# Tuning a nanobody against a pikeperch pyrin domain-containing protein

The target sequence, from a pyrin domain-containing protein of Sander lucioperca: MEIPRKVVLGILDDLGADDFEEFKWHLQGVLNDFPAIPKSKLENENRVKTVNTMFQTYGKDTTKVTKIVLENMYQNELAQKLSETMNE

The starting nanobody: EVQLVESGGGLVQAGGSLRLSCAASGSLNDDSLNRWYRQAPGKQRELVASILRRNLITYVDSVKGRFTISRDNAENTLYLQMNSLKPEDTAVYYCWDAKAGNREPDYWGQGTQVTVSS

The predicted pose of the binder on its target:
Amino acid sequence: MEIPRKVVLGILDDLGADDFEEFKWHLQGVLNDFPAIPKSKLENENRVKTVNTMFQTYGKDTTKVTKIVLENMYQNELAQKLSETMNE
Amino acid sequence: EVQLVESGGGLVQAGGSLRLSCAASGSLNDDSLNRWYRQAPGKQRELVASILRRNLITYVDSVKGRFTISRDNAENTLYLQMNSLKPEDTAVYYCWDAKAGNREPDYWGQGTQVTVSS
């Protein structure tokens, strides 16, 4: 598993079940200029499958999209953790 | 376009209760993410509570156990029951609505003032 993929999965594992469902809700909308993921690809999907779908959709931008969603959810500690883990 | 109108604010003594209502001109349903925000004078607007479905409810820690968010999809109305009010809860309270799966912006109400006297 590539390092970015493992980092994003770790972030989703830190979300409780309710927060994970809200995360998936945000992916169904347009996020800045990033495309929405259809509901059918997200509903009832676990965290691993959701990460796979995100990388298929966003490629290299997946961590950027993850941060945008976390900020929209007011998960600022997780958004900061994502930024720190990716390092410079 | 969705219009949101808050009501139910007012002046209340500490320990008291208020129920805020937010009437929406559009549908509120299980695909709606709805929130209450508040803004005290000189402070940044902060999240109070969110509801996505009946089972997907989140509160900020400072109101947990005292406030209850709910939504009546038949009446297109969002509620915030506020119990055990403290002076720190004094703020303008705003209703907020967003839908997944379309390009519509999120919508804000104009706010309702809540003042809690000691």

The site is largely helical, with the target's acidic D18, E21 and E22 leading up to the aromatic W25, and Q28, V30 and K39 nearby. The nanobody reaches it with all three binding loops, CDR1, CDR2 and CDR3. Residues are numbered sequentially along each chain, not by an antibody scheme.

Each candidate puts mutations into the best binder so far, called the reference, and is compared with it. All structures and effects on binding are computed, and none has been tested experimentally.

1. What do L33I and L56T do? In CDR1, L33 rests against target E22 and W25, while L56 in CDR2 meets target D18 and E21. Prediction: The calculation disfavors the pair, so the starting design remains the reference. No reliable pose emerges. Both replacements branch closer to the backbone than leucine and may fit differently, but their effects cannot be separated.

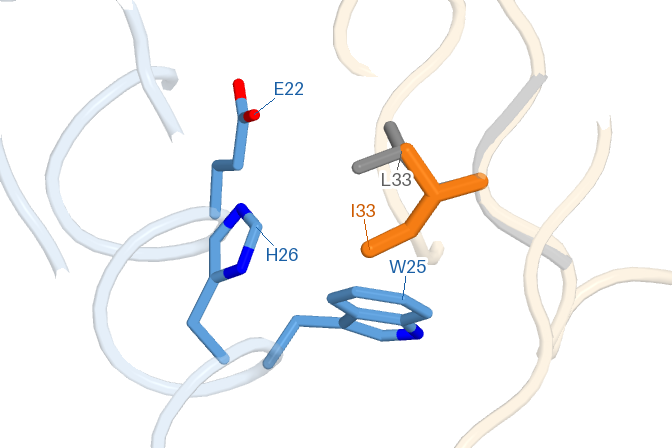
L33I overlaid on the reference pose, with the old side chain gray, the new one orange and target E22, W25 and H26 blue. Throughout, dashed lines are the polar contacts of just the one model drawn; some don't hold up in repeat predictions, and the text doesn't count them.

2. How about L56E with R103Q? L56 lies against target D18 and E21, and R103 in CDR3 against target V30. Prediction: These mutations are predicted to impair binding and are dropped. The binder's placement is uncertain, though a glutamate beside two acidic residues would plausibly be repelled.

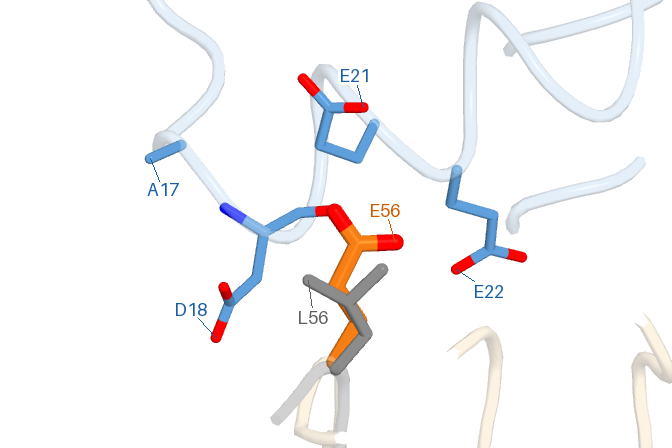
L56E overlaid on the reference pose, beside target A17, D18, E21 and E22.

3. What happens with N55R and L56I in CDR2? N55 has no consistent partner, and L56 touches target D18 and E21. Prediction: This candidate is predicted to improve binding and becomes the reference. R55 forms a salt bridge with target D18, I56 keeps the leucine's contacts, and binder L52 gains packing against target E22. Positive charge suits this acidic patch, although either mutation could be responsible.

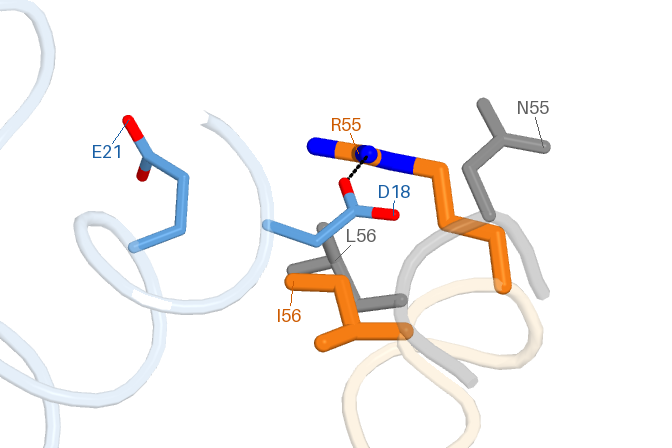
N55R and L56I with target D18 and E21.

4. What about A98V and N102R in CDR3? A98 only grazes target W25, and N102 makes no lasting contact. Prediction: The calculation favors the pair, and both are carried forward. V98 now packs against target W25, while R102 brushes target H26 and N72. Binder L33 and L52 gain packing on target E22 and E21, respectively, and the backbone of binder G101 trades a hydrogen bond to target Q28 for one to N72. The R55 salt bridge disappears, as does a hydrogen bond from binder Y37 to target Y74. Fuller coverage of the tryptophan may help offset those losses.

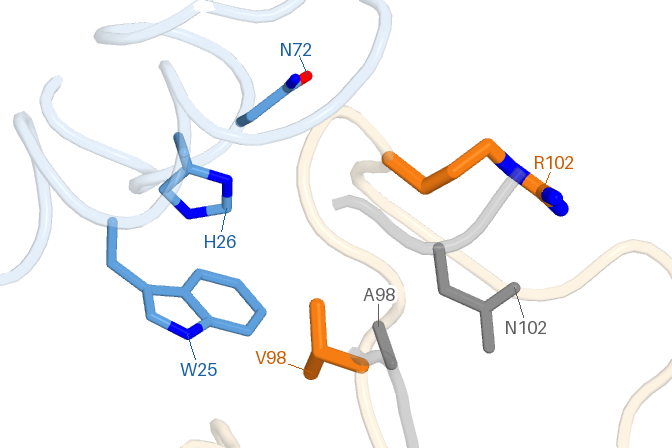
A98V and N102R with target W25, H26 and N72.

5. How do L52V and G101P fare? L52 spans target E21, E22 and W25, and the G101 backbone hydrogen-bonds to target H26 and N72. Prediction: They are strongly disfavored, and the reference stands. The model finds no dependable pose. Valine may fall short of leucine's contacts, while proline restricts the loop and removes a backbone hydrogen-bond donor.

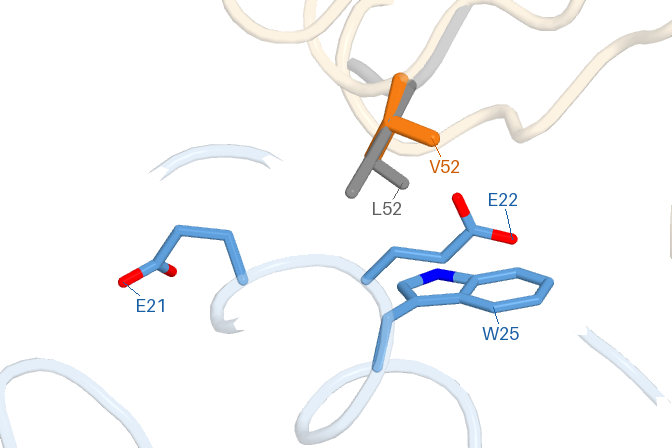
L52V overlaid on the reference pose, beside target E21, E22 and W25.

6. What if L52I is paired with A100K? Both original residues touch target W25, and L52 also meets target E21 and E22. Prediction: The pair is predicted to impair binding severely and is set aside. With no trustworthy pose, the cause is open: isoleucine changes the branching, and lysine may be too large for alanine's place.

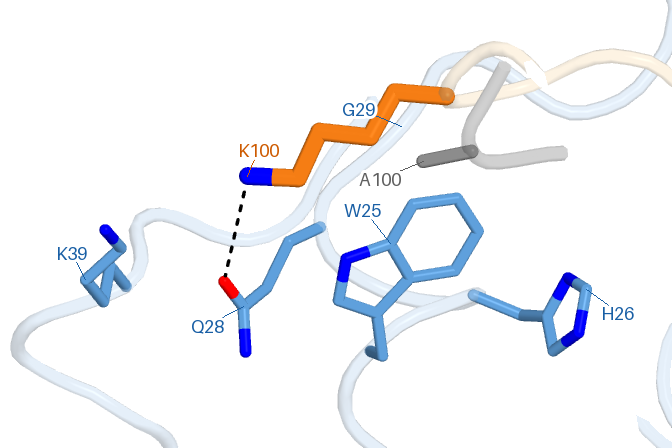
A100K with target W25, H26, Q28, G29 and K39.

7. What comes of L33I and I56F? L33 contacts target E22 and W25, and I56 contacts target D18 and E21. Prediction: The calculation disfavors this candidate, leaving the reference unchanged. Both new residues keep the same partners, and binder I57 adds a backbone hydrogen bond to target D18, so the contacts do not explain the result.

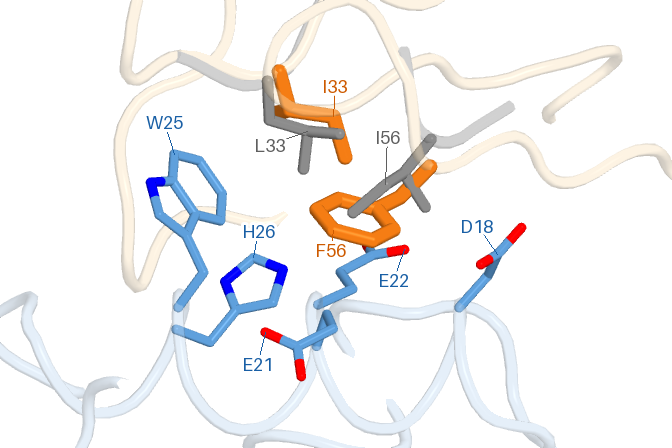
L33I and I56F with target D18, E21, E22, W25 and H26.

8. How does L52V behave alongside V98E? L52 and V98 both lean on target W25, with L52 also reaching target E21 and E22. Prediction: Binding is predicted to be greatly impaired, and neither mutation is kept. No clear pose forms. Besides shortening residue 52, the candidate puts negative charge against an aromatic ring at an acidic site, probably a poor exchange for valine.

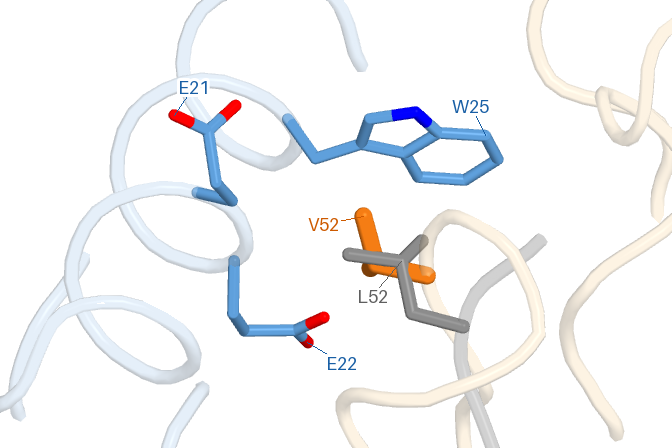
L52V with target E21, E22 and W25.

9. What do D31S, L52V and R102S do together? D31 makes a salt bridge with target K39 and a backbone hydrogen bond to W25. L52 covers target E21, E22 and W25, and R102 skims target H26 and N72. Prediction: The trio is heavily disfavored and discarded. The binder cannot be placed reliably. Serine cannot make the salt bridge, but every candidate containing L52V fares badly, so the blame is uncertain.

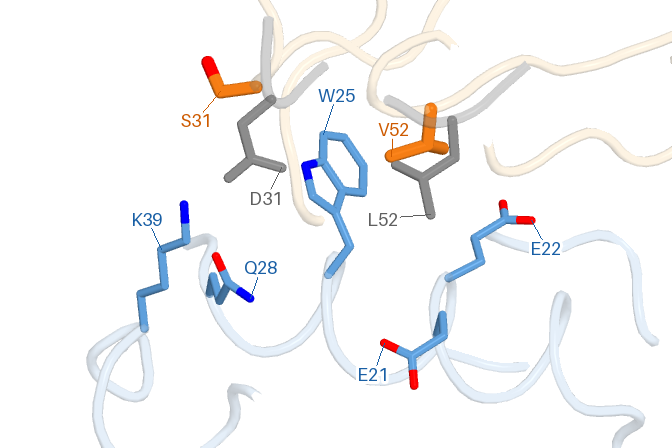
L52V and D31S with target E21, E22, W25, Q28 and K39.

10. And D31S with L33F? D31 pairs with target K39 and bonds to W25, while L33 sits against target E22 and W25. Prediction: These mutations are predicted to impair binding sharply, so the reference holds. The pose is unresolved. A missing charge pair, crowding by the phenyl ring or both could be responsible.

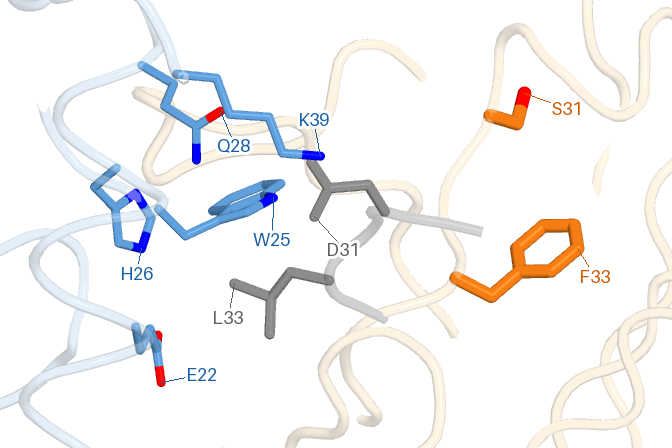
L33F and D31S overlaid on the reference pose, beside target E22, W25, H26, Q28 and K39.

11. What follows from I56K, T58H and V98M? I56 touches target D18 and E21, T58 grazes target D19, and V98 rests on target W25. Prediction: The calculation strongly disfavors the set, and it is dropped. The pose shifts, with K56 forming salt bridges to target D19 and E22, H58 finding no steady partner and M98 staying on W25. Binder Y37 and R55 regain their bonds to target Y74 and D18. However, binder D31 loses its salt bridge, and L33 and L52 lose some packing. The new charge pairs apparently do not repay what the shift costs.

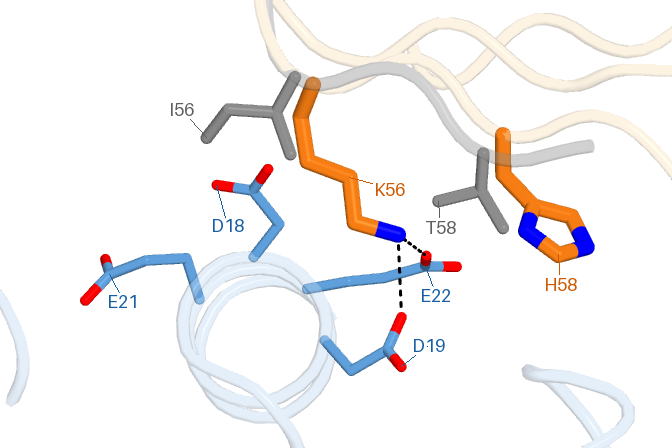
I56K and T58H with target D18, D19, E21 and E22.

12. What is the effect of L52R, G101F and R103Y? L52 contacts target E21, E22 and W25, and the G101 backbone bonds to target H26 and N72. R103 now lies against target N72 and Y74, with a backbone hydrogen bond to the latter. Prediction: This candidate is predicted to impair binding greatly and is not kept. It has no credible pose. Arginine may disrupt the packing at 52, and phenylalanine may not fit where glycine did.

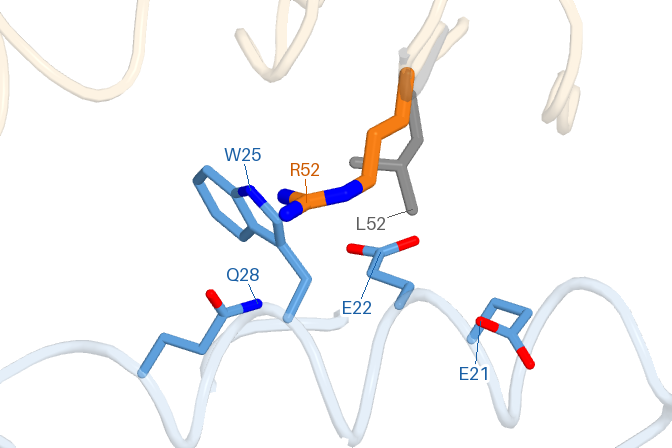
L52R overlaid on the reference pose, beside target E21, E22, W25 and Q28.

13. How about D31S, A100S and G101N? D31 engages target K39 and W25, A100 touches target W25, and G101 bonds to target H26 and N72. Prediction: The combination is strongly disfavored, and the reference stays. No settled pose is available, but losing the salt bridge or glycine's backbone freedom could each be costly.

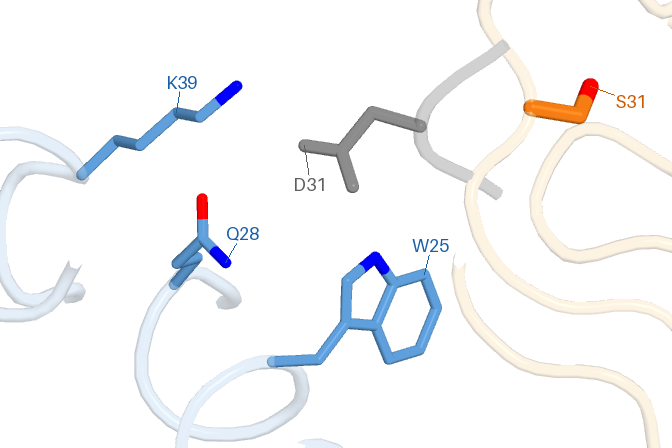
D31S overlaid on the reference pose, beside target W25, Q28 and K39.

14. What happens with R103Y, E104R and P105V in CDR3? R103 contacts target N72 and Y74, E104 just reaches Y74, and P105 has no regular partner. Prediction: The trio is predicted to improve binding and gives the new reference. In a shifted pose, Y103 packs against target V30, while R104 lies against target W25 and G29 and hydrogen-bonds to the W25 backbone. V105 makes no steady contact. Binder Y37 bonds to target Y74 again, and binder R102 pairs backbone to backbone with target V30, though binder L33, L52 and I56 lose some packing on the acidic patch. A closer fit around target W25 and the following loop may explain the gain.

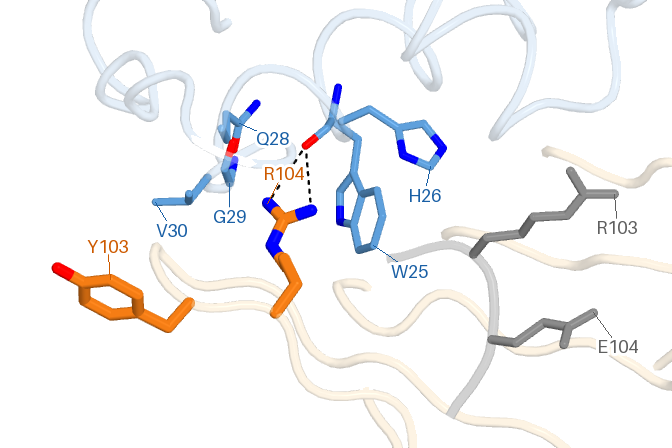
R103Y and E104R, with the old binder overlaid on the new pose, beside target W25, H26, Q28, G29 and V30.

15. What do R35F and I56K bring? R35 in CDR1 forms a salt bridge with target E22, bonds to the target N72 backbone and leans on Y74. I56 touches target D18. Prediction: The calculation heavily disfavors the pair, which is discarded. The pose is uncertain. Phenylalanine can make neither of arginine's polar interactions, though I56K, also present in candidate 11, may contribute.

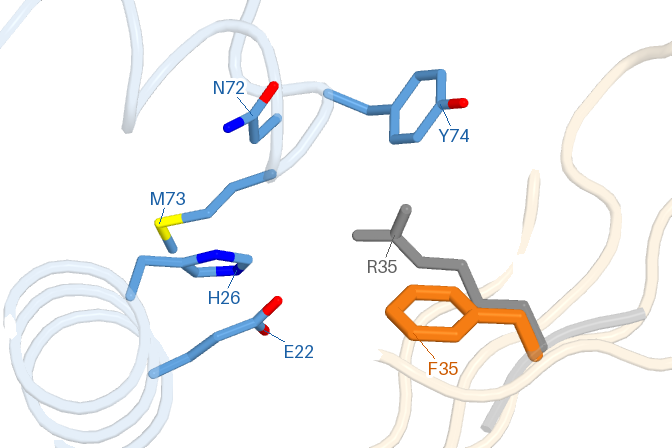
R35F overlaid on the reference pose, beside target E22, H26, N72, M73 and Y74.

16. How do R55S and R104Q compare with the reference? R55 only brushes target D18, whereas R104 bonds to the target W25 backbone and packs against W25 and G29. Prediction: They are predicted to impair binding severely, so both arginines stay. S55 still brushes D18, but Q104 merely grazes target V30. Although binder A100 picks up contact with target W25, losing the R104 interactions is the likeliest cause.

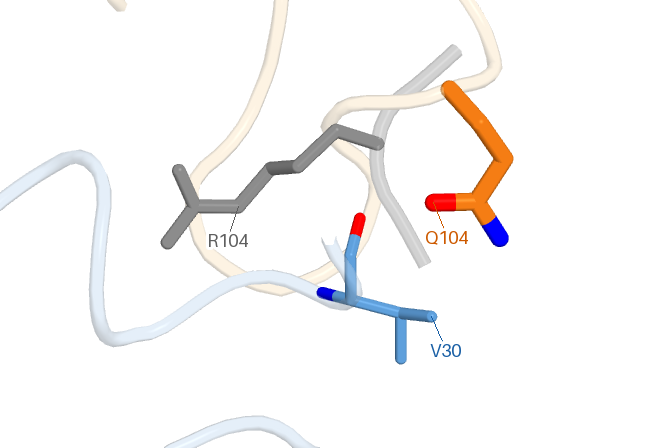
R104Q, with the old binder overlaid on the new pose, beside target V30.

17. What about Y103G with R104H? Y103 rests on target V30, and R104 engages target W25 and G29. Prediction: This pair is strongly disfavored and not adopted. G103 makes a backbone hydrogen bond with target G29, and H104 only skims target V30, L31, N32 and N72. Binder A100 gains contact with target W25, but binder R102 loses its bond to V30. Like glutamine, histidine seems unable to reproduce arginine's reach, and removing the tyrosine may add to the cost.

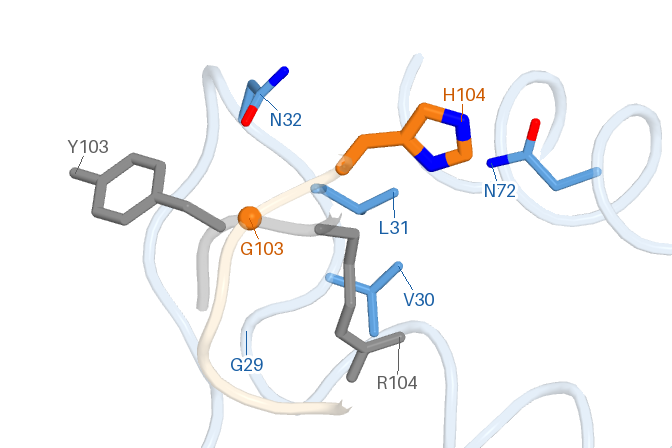
R104H and Y103G, with the old binder overlaid on the new pose, beside target G29, V30, L31, N32 and N72.

The best design is candidate 14, carrying N55R, L56I, A98V, N102R, R103Y, E104R and P105V. It is predicted to bind far better than the start, with moderate confidence in the modeled interface.

Its sequence: EVQLVESGGGLVQAGGSLRLSCAASGSLNDDSLNRWYRQAPGKQRELVASILRRRIITYVDSVKGRFTISRDNAENTLYLQMNSLKPEDTAVYYCWDVKAGRYRVDYWGQGTQVTVSS

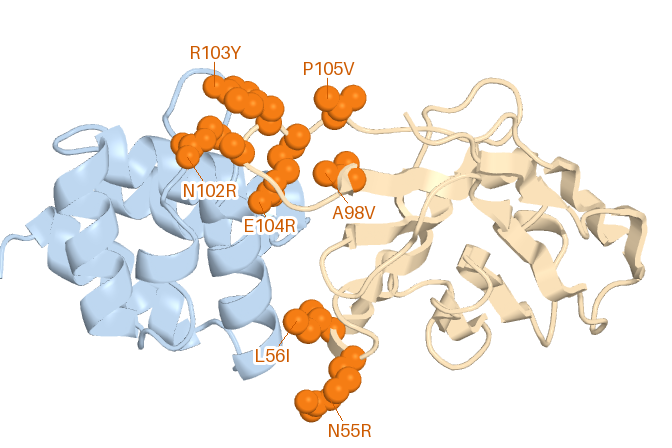
The final complex, with the target pale blue, the binder pale orange and side chains that differ from the start as orange spheres.

What does this target want from a binder? The predictions favor surrounding target W25 with aliphatic side chains, here binder L33, L52 and V98, plus a long arginine at 104 that reaches the tryptophan's backbone. Around that center they favor complementary charges, with binder D31 facing target K39 and binder R35 facing target E22. At the edges, binder I56 rests on target D18, the aromatic Y103 and the R102 backbone hold target V30, and the binder's framework residues Y37 and L47 meet target Y74.

The calculation disfavors candidates that replace binder D31, L33, R35, L52, G101 or R104, or that put glutamate at 56 or 98. Even lysine at 56, which can pair with the acidic patch, appears only in disfavored candidates. Because every candidate combines mutations, these single-position lessons remain inferences, but together they favor adding contacts while preserving the packing on target W25 and the salt bridges on either side.